# Mutating a minibinder against integration host factor subunit beta

The target was bacterial integration host factor subunit beta.

Target sequence: MKKSQLIDQLVVEMEKMAIETNSKQKTEIARETVNLFFNSIKDAVGAGDRVEIRGFGSFSTKEYGKYVGRNPKTGEKVQVEPKKLPVFRPGRELREQVNENLDK

Starting binder: MSLEEEFKEMFREAFKFIRELAEEGKSPEEIFREAFDKLIRDMEEFVKEEPGYEDPRVKAILAFLKILRKKASDPEFFIFLMSEALKQ

Predicted starting complex, target first:
């Protein structure tokens, strides 16, 4: 499944609810809703402690250290703050299960 | 508090709940079923109290929760959600 397919499924579900908006805006609202959920997942993993789920995988953060970048407007050196980015690492067993489904 | 901030808070609680269940040694299926159930209940309760219930964006959230409820026990959907949300 792709993100665009999920957005399309949401548009179909919204049409069943007779939401009064035009087709272009309906798609935009669906995209915003899906992005809201994905951004909330990012935030939750980034804010929490590492979580390991036996037989599935883990949620954690990856840290990027400080580095010196440049202001794109002025070219002046700026210090870019350290960042913690959320990650999900599927376990071996789960990856093998997914691969079996793809072989079908 | 904005809709975005409320959602972030609800997801943080859901992930804290996931960690607790994992520490109890529950299976992945049990963990995700219970976490989705909690998250969906929290979100439905929140939107019922929202003054803009007729807002198309609130209705879109309700529509999305219907999709989530149908897919809550599908491990491939879980992998998709996590992988897509947390792409590096």
């Amino acid at each position: 499944m792709k993100k665009s397919q999920l957005i399309d499924q949401l548009v179909v579900e919204m049409e069943k609810m007779a939401i009064e908006t035009n087709s272009k805006q309906k798609t935009e609202i669906a995209r915003e809703t899906v992005n809201l959920f994905f951004n909330s997942i990012k935030d939750a993993v980034g804010a929490g402690d590492r979580v390991e789920i036996r037989g599935f995988g883990s949620f954690s953060t990856k840290e990027y250290g400080k580095y010196v970048g440049r202001n794109p407007k002025t070219g002046e050196k700026v210090q870019v703050e350290p960042k913690k980015l959320p990650v999900f690492r599927p376990g071996r067993e789960l990856r093998e299960q997914v691969n079996e489904n793809l072989d079908k | 508090m904005s809709l975005e901030e409320e959602f972030k808070e609800m997801f943080r609680e859901a992930f804290k709940f996931i960690r607790e269940l994992a520490e109890e040694g529950k299976s992945p299926e049990e963990i995700f079923r219970e976490a989705f159930d909690k998250l969906i209940r929290d979100m439905e309760e929140f939107v019922k109290e929202e003054p803009g219930y007729e807002d198309p964006r609130v209705k879109a959230i309700l529509a999305f929760l219907k999709i989530l409820r149908k897919k809550a026990s599908d491990p491939e959907f879980f992998i998709f959600l996590m992988s897509e949300a947390l792409k590096q």

All structures and outcomes here are computed predictions, not measurements.

## E4R/E29D/I61Q

In the starting binder, the first baseline, Glu4 touched target Leu36, Glu29 made no lasting contact, and Ile61 grazed target Thr33 and Leu36. The variant was predicted to perform better and became the baseline. Arg4 kept the Leu36 contact, Asp29 stayed uninvolved, and Gln61 hydrogen-bonded to the Thr33 backbone. That bond may have helped, though no mutation was tested alone.

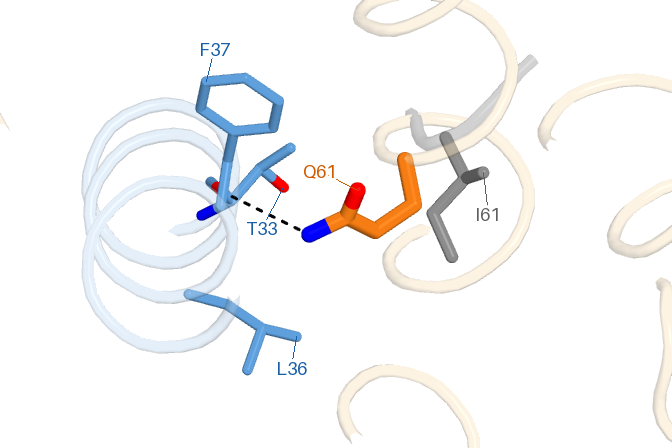
I61Q beside target Thr33, Leu36 and Phe37, with the old side chain gray, the new one orange and target residues blue. These views use one predicted model apiece and draw its polar contacts as dashes; only those that persist from model to model count as bonds in the text.

## R19Y/A60P

Binder Arg19 formed a salt bridge with target Asp49, while Ala60 touched target Met14 and Thr33. With R19Y/A60P, predicted binding was looser. Tyr19 met target Val51 and Ile53 but could not replace the charge pairing. Pro60 added contacts, yet may have strained the third helix.

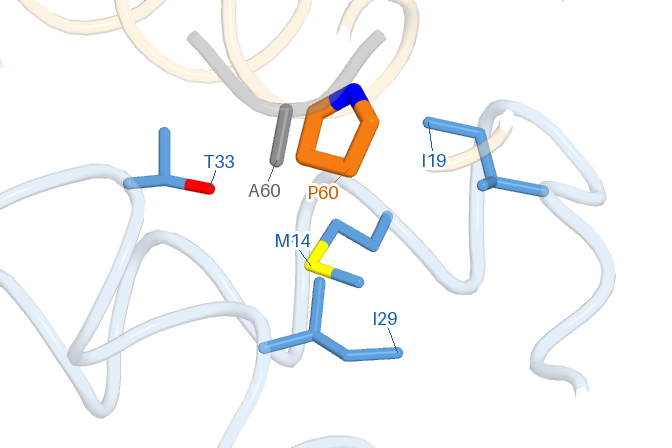
A60P with target Met14, Ile19, Ile29 and Thr33.

## P56F/F64P/E84D

Binder Pro56 touched target Ile29, Glu84 touched target Phe38, and Phe64 nestled among target Leu6, Leu10, Thr33, Val34 and Phe37. The modelled association was far weaker than the baseline's. Phe56 met target Glu20 and Thr21, Asp84 left Phe38, and Pro64 lost Leu6, Val34 and Phe37. Replacing a well-packed ring with a helix breaker was plausibly the main cost.

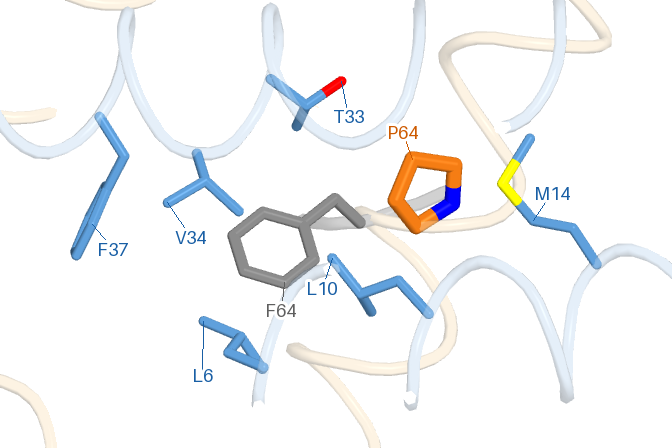
F64P with target Leu6, Leu10, Met14, Thr33, Val34 and Phe37.

## F80P/E84Y

In the binder's fourth helix, Phe80 lay against target Met1 and Lys2, and Glu84 against target Phe38. Predicted performance was about level, and the baseline was kept. Pro80 lost contact, while Tyr84 reached target Lys3 as well as Phe38. Either Phe80 was dispensable or the tyrosine compensated.

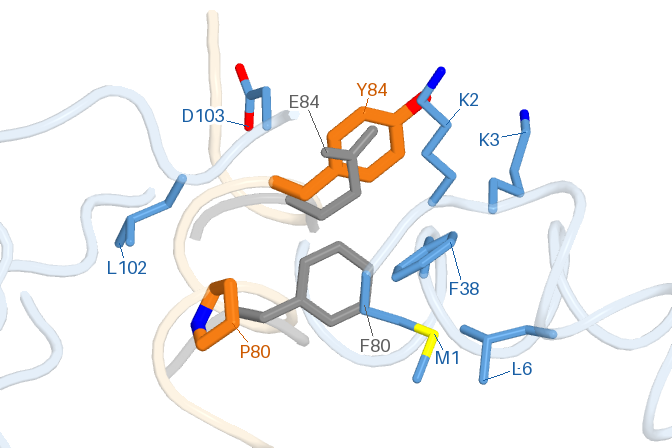
F80P/E84Y near target Met1, Lys2, Lys3, Leu6 and Phe38.

## F36W/L81F

Binder Phe36 and Leu81 both touched target Phe37, and Leu81 also met target Phe38. This variant was expected to bind less tightly. Trp36 lost contact, and Phe81 exchanged Phe37 for target Leu6 and Ile41. The larger rings may have fitted poorly, and the binder's salt bridges from Arg12 and Arg19 also disappeared.

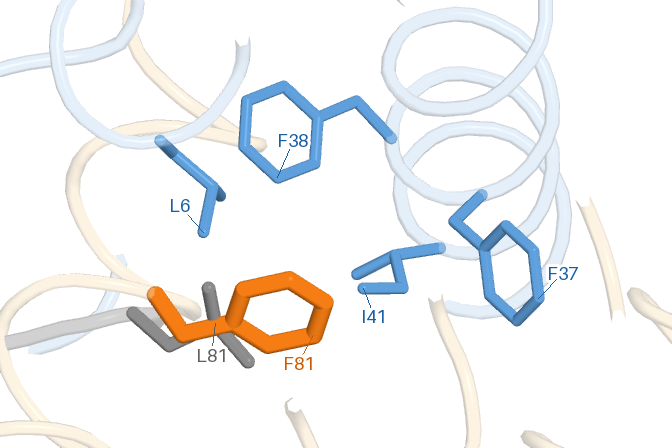
L81F with target Leu6, Phe37, Phe38 and Ile41.

## I31E/F80R

Binder Ile31 rested on target Ile53, and Phe80 on target Met1 and Lys2. The predicted interaction was much weaker. The binder docked differently, with Glu31 disengaged and Arg80 only brushing Met1. A carboxylate probably suited the nonpolar Ile53 poorly, and arginine may have been unwelcome near the target's lysine-rich N-terminus.

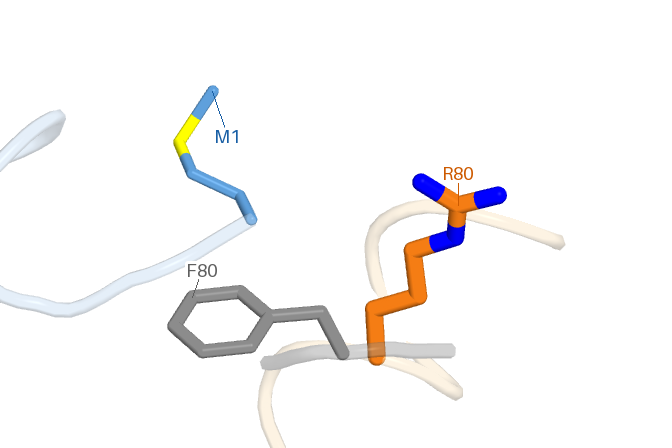
F80R near target Met1, with the earlier binder superposed.

## A63M/I67Y/L86H

Binder Ala63 touched target Met17, and Ile67 met target Gln9, Leu10 and Glu13. Leu86 sat among target Ile41, Lys42, Val45, Phe59, Pro86 and Phe88. The variant performed far below the baseline in the prediction. Met63 gained contacts, but Tyr67 kept only Gln9, and His86 only hydrogen-bonded to the Pro86 backbone. One polar bond was probably poor compensation for vacating a hydrophobic pocket.

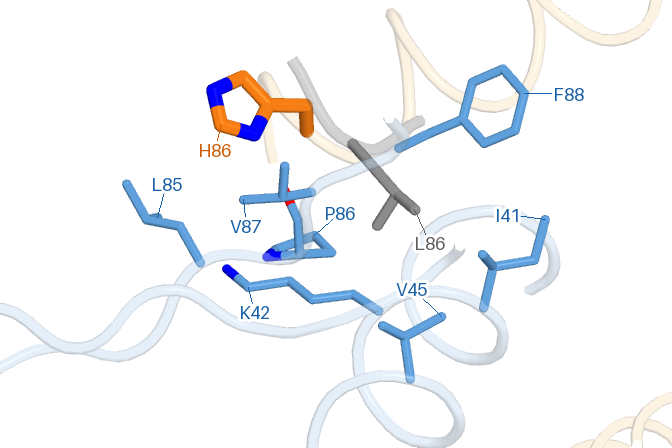
L86H with target Ile41, Lys42, Val45, Pro86 and Phe88.

## F15R/F32I

Binder Phe15 covered target Ala44, Val45 and Phe59, while Phe32 met target Phe56. With F15R/F32I, computed binding was much looser. Neither new side chain held a contact, and the binder moved on the target. Both rings had probably anchored it to nonpolar surface, which a charged or smaller residue could not match.

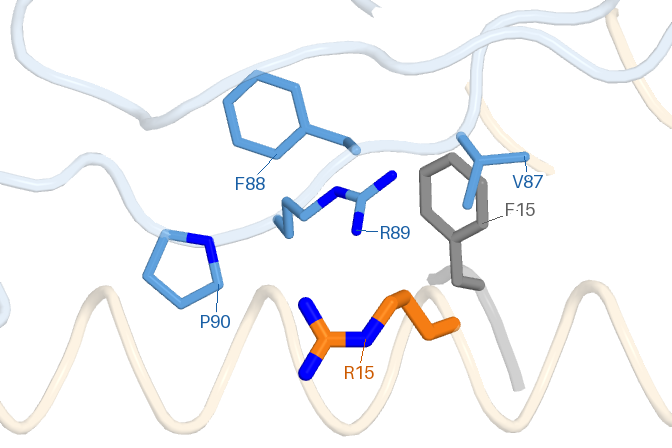
F15R near target Val87, Phe88, Arg89 and Pro90, with the earlier binder superposed.

## F77Q/L81G/E84R

Binder Phe77 touched target Met1 and Leu6, Leu81 touched target Phe37 and Phe38, and Glu84 shared Phe38. The modelled association was weaker than the baseline's. Gln77 disengaged, while Gly81 and Arg84 made only glancing contacts. The fourth helix had shed hydrophobic surface, and glycine may also have loosened it.

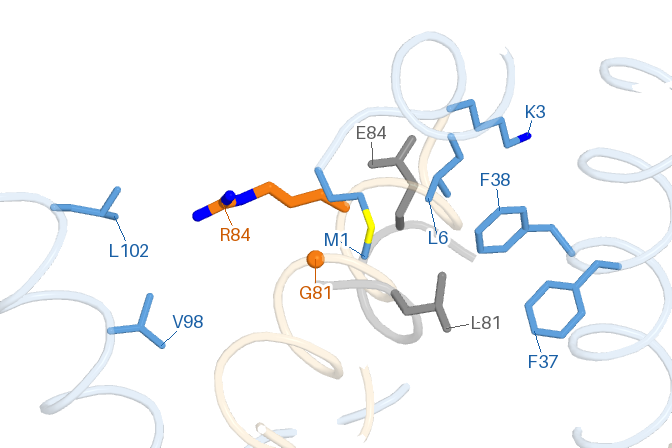
L81G/E84R near target Met1, Leu6, Phe37, Phe38 and Leu102.

## R19K/L81M

Besides pairing with target Asp49, binder Arg19 hydrogen-bonded to the backbone of target Arg50. Leu81 lay against target Phe37 and Phe38. Predicted performance fell below the baseline. Lys19 kept the salt bridge but not the backbone bond, and Met81 kept both rings and added target Ile41. These modest changes did not clearly explain the decline.

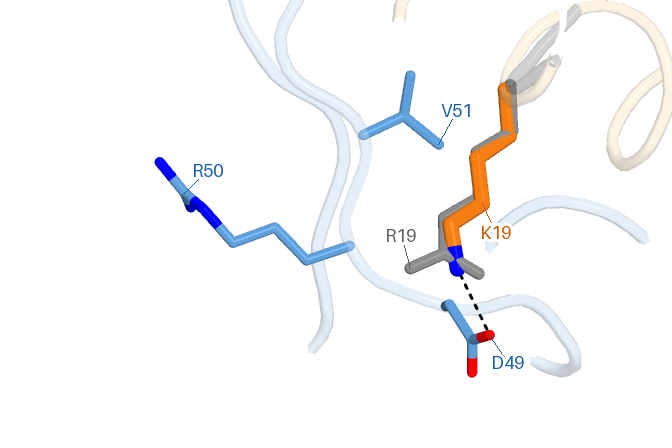
R19K with target Asp49, Arg50 and Val51.

## F7Y/I31M

Binder Phe7 touched target Leu36, and Ile31 touched target Ile53. The variant was predicted to bind less tightly. Tyr7 added target Phe37, while Met31 moved from Ile53 to target Phe56. Isoleucine's branched shape may have mattered, although the tyrosine could equally have been responsible.

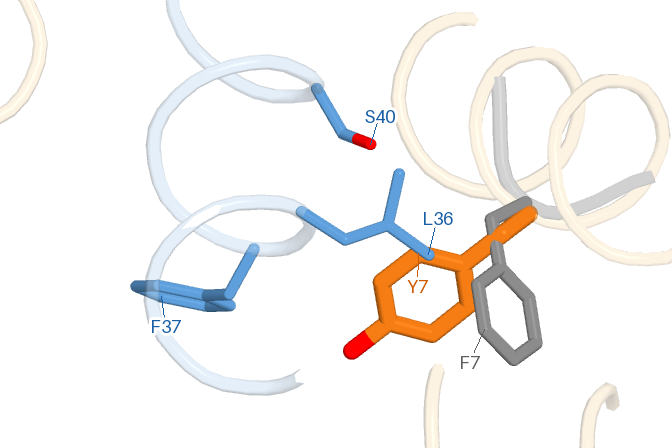
F7Y with target Leu36, Phe37 and Ser40, with the earlier binder superposed.

## R12K/F15I

Binder Arg12 formed a salt bridge with target Asp43, beside Phe15 on target Ala44, Val45 and Phe59. The computed interaction was weaker than the baseline's. Lys12 touched only Ala44, Ile15 met target Val51 and Phe59, and the salt bridges of binder positions 12 and 19 were lost. Hydrophobicity alone seemed insufficient at position 15, though the lysine may have contributed.

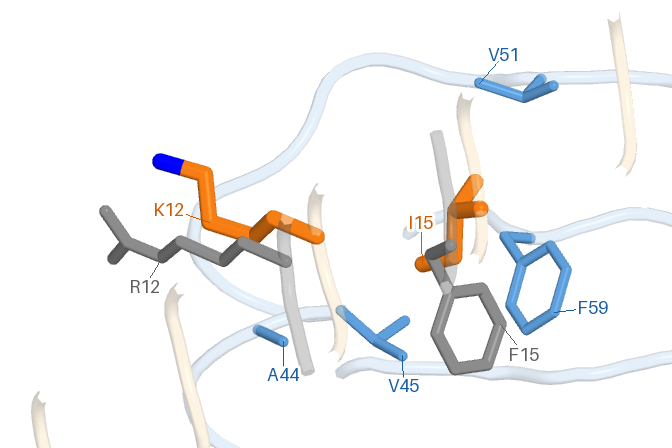
R12K/F15I with target Ala44, Val45, Val51 and Phe59, with the earlier binder superposed.

## F15D/I31K

Binder Phe15 lay on the target patch around Val45, and Ile31 on target Ile53. The variant was predicted to perform far worse. The binder shifted, Asp15 formed a salt bridge with target Arg89, and Lys31 found no partner. The new ion pair apparently could not make up for the lost hydrophobic packing.

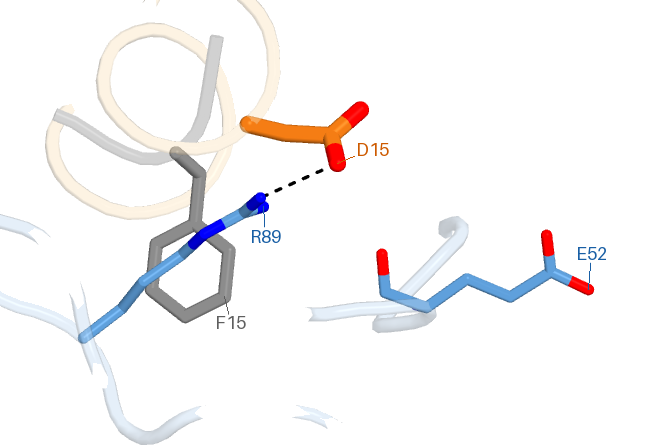
F15D near target Glu52 and Arg89, with the earlier binder superposed.

## P56G/E76A/I79S

Binder Pro56 touched target Ile29, Glu76 had no consistent partner, and Ile79 met target Phe56 and Leu94. Predicted binding was about as tight as before, so the baseline stayed. Gly56 grazed target Ile19 and Ile29, Ala76 touched target Gln97, and Ser79 met target Phe88 and Leu94. These positions seemed to tolerate smaller residues.

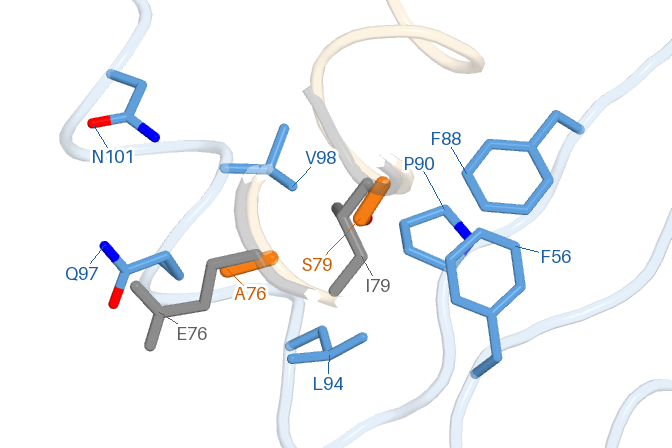
E76A/I79S near target Phe56, Phe88, Pro90, Leu94 and Gln97.

## F32Q/K71D/E76M

Binder Phe32 lay against target Phe56, Lys71 brushed target Gln9, and Glu76 was largely free. The modelled association was weaker than the baseline's. Met76 reached target Val98, but Gln32 and Asp71 held no contacts. As with F32I, losing the aromatic pairing with Phe56 was a likely cost.

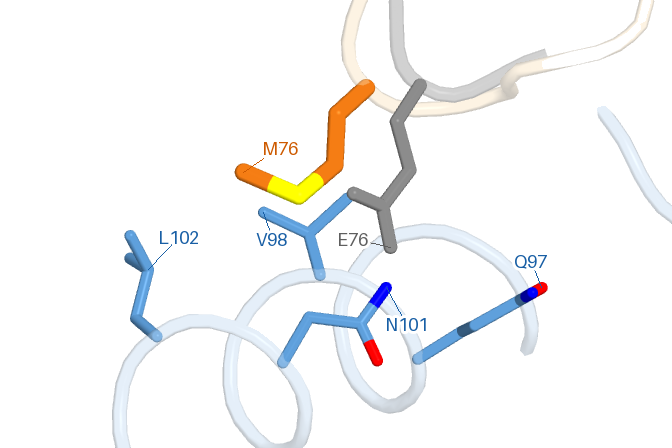
E76M near target Gln97, Val98, Asn101 and Leu102.

## K66R/F80W

Binder Lys66 had no lasting partner, and Phe80 touched target Met1 and Lys2. The variant outperformed the baseline in the prediction and replaced it. Arg66 remained uninvolved, while Trp80 extended to target Lys3 and Leu6 and hydrogen-bonded to the Met1 backbone. The indole, both larger and a hydrogen-bond donor, was the likelier cause, though it was not tested alone. Binder Arg19 lost its backbone bond to target Arg50, suggesting that bond was dispensable.

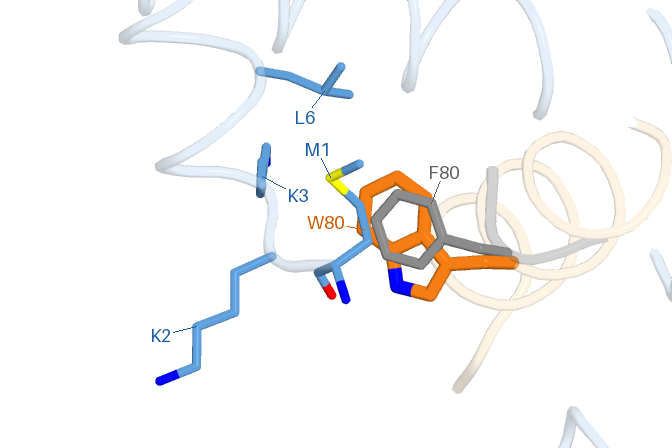
F80W with target Met1, Lys2, Lys3 and Leu6.

## F11W/P28S/R57S

Binder Phe11 touched target Phe37, Ser40 and Ile41, Pro28 met target Ile53 and Phe56, and Arg57 formed a salt bridge with target Glu32. Expected binding was about unchanged, and the baseline was retained. Trp11 lost Ile41, Ser28 lost Ile53, and the salt bridges of binder positions 12 and 57 disappeared. Those interactions were perhaps minor, or offset by new ones, including a hydrogen bond from binder Arg19 to the backbone of target Ala44.

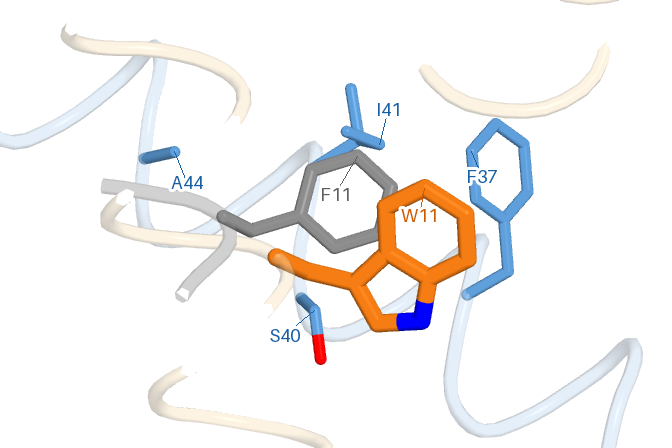
F11W with target Phe37, Ser40, Ile41 and Ala44.

## What the target wants from a binder

The best design by prediction carried E4R/E29D/I61Q and K66R/F80W.

Final binder: MSLREEFKEMFREAFKFIRELAEEGKSPDEIFREAFDKLIRDMEEFVKEEPGYEDPRVKAQLAFLRILRKKASDPEFFIWLMSEALKQ

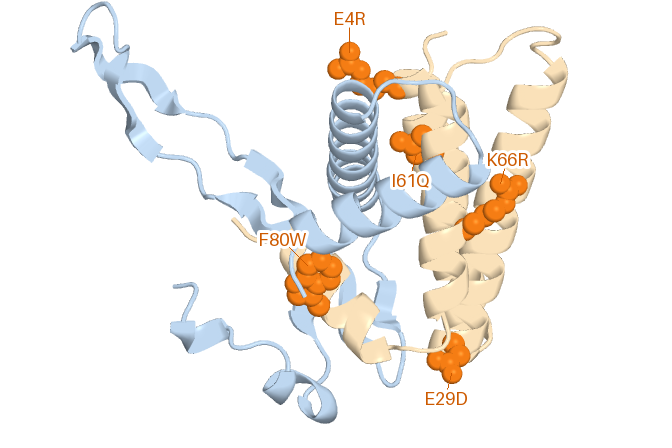
The final complex, with the target pale blue, the binder pale orange and side chains that differ from the start as orange spheres.

The predictions favored broad, closely fitted hydrophobic contact, although mutations always came in groups and individual roles remain inferences. Aromatic side chains suited binder position 15 against target Ala44, Val45 and Phe59, position 32 against target Phe56, and position 64 between target Leu6, Leu10 and Phe37. Branched aliphatic residues suited Ile31 against target Ile53, Leu81 against target Phe37 and Phe38, and Leu86 in the pocket around target Val45 and Phe88.

Around this core, the models favored binder Arg19 near target Asp49, Trp80 at the target's N-terminus, and possibly Gln61 beside target Thr33, though its hydrogen bond did not persist in the final model. Binder positions 28, 56, 57, 76 and 79 tolerated smaller residues.

The predictions argued against charged or polar residues at the hydrophobic anchors, proline at binder positions 60 and 64, and resizing Leu81. New salt bridges or hydrogen bonds did not rescue variants that gave up core packing.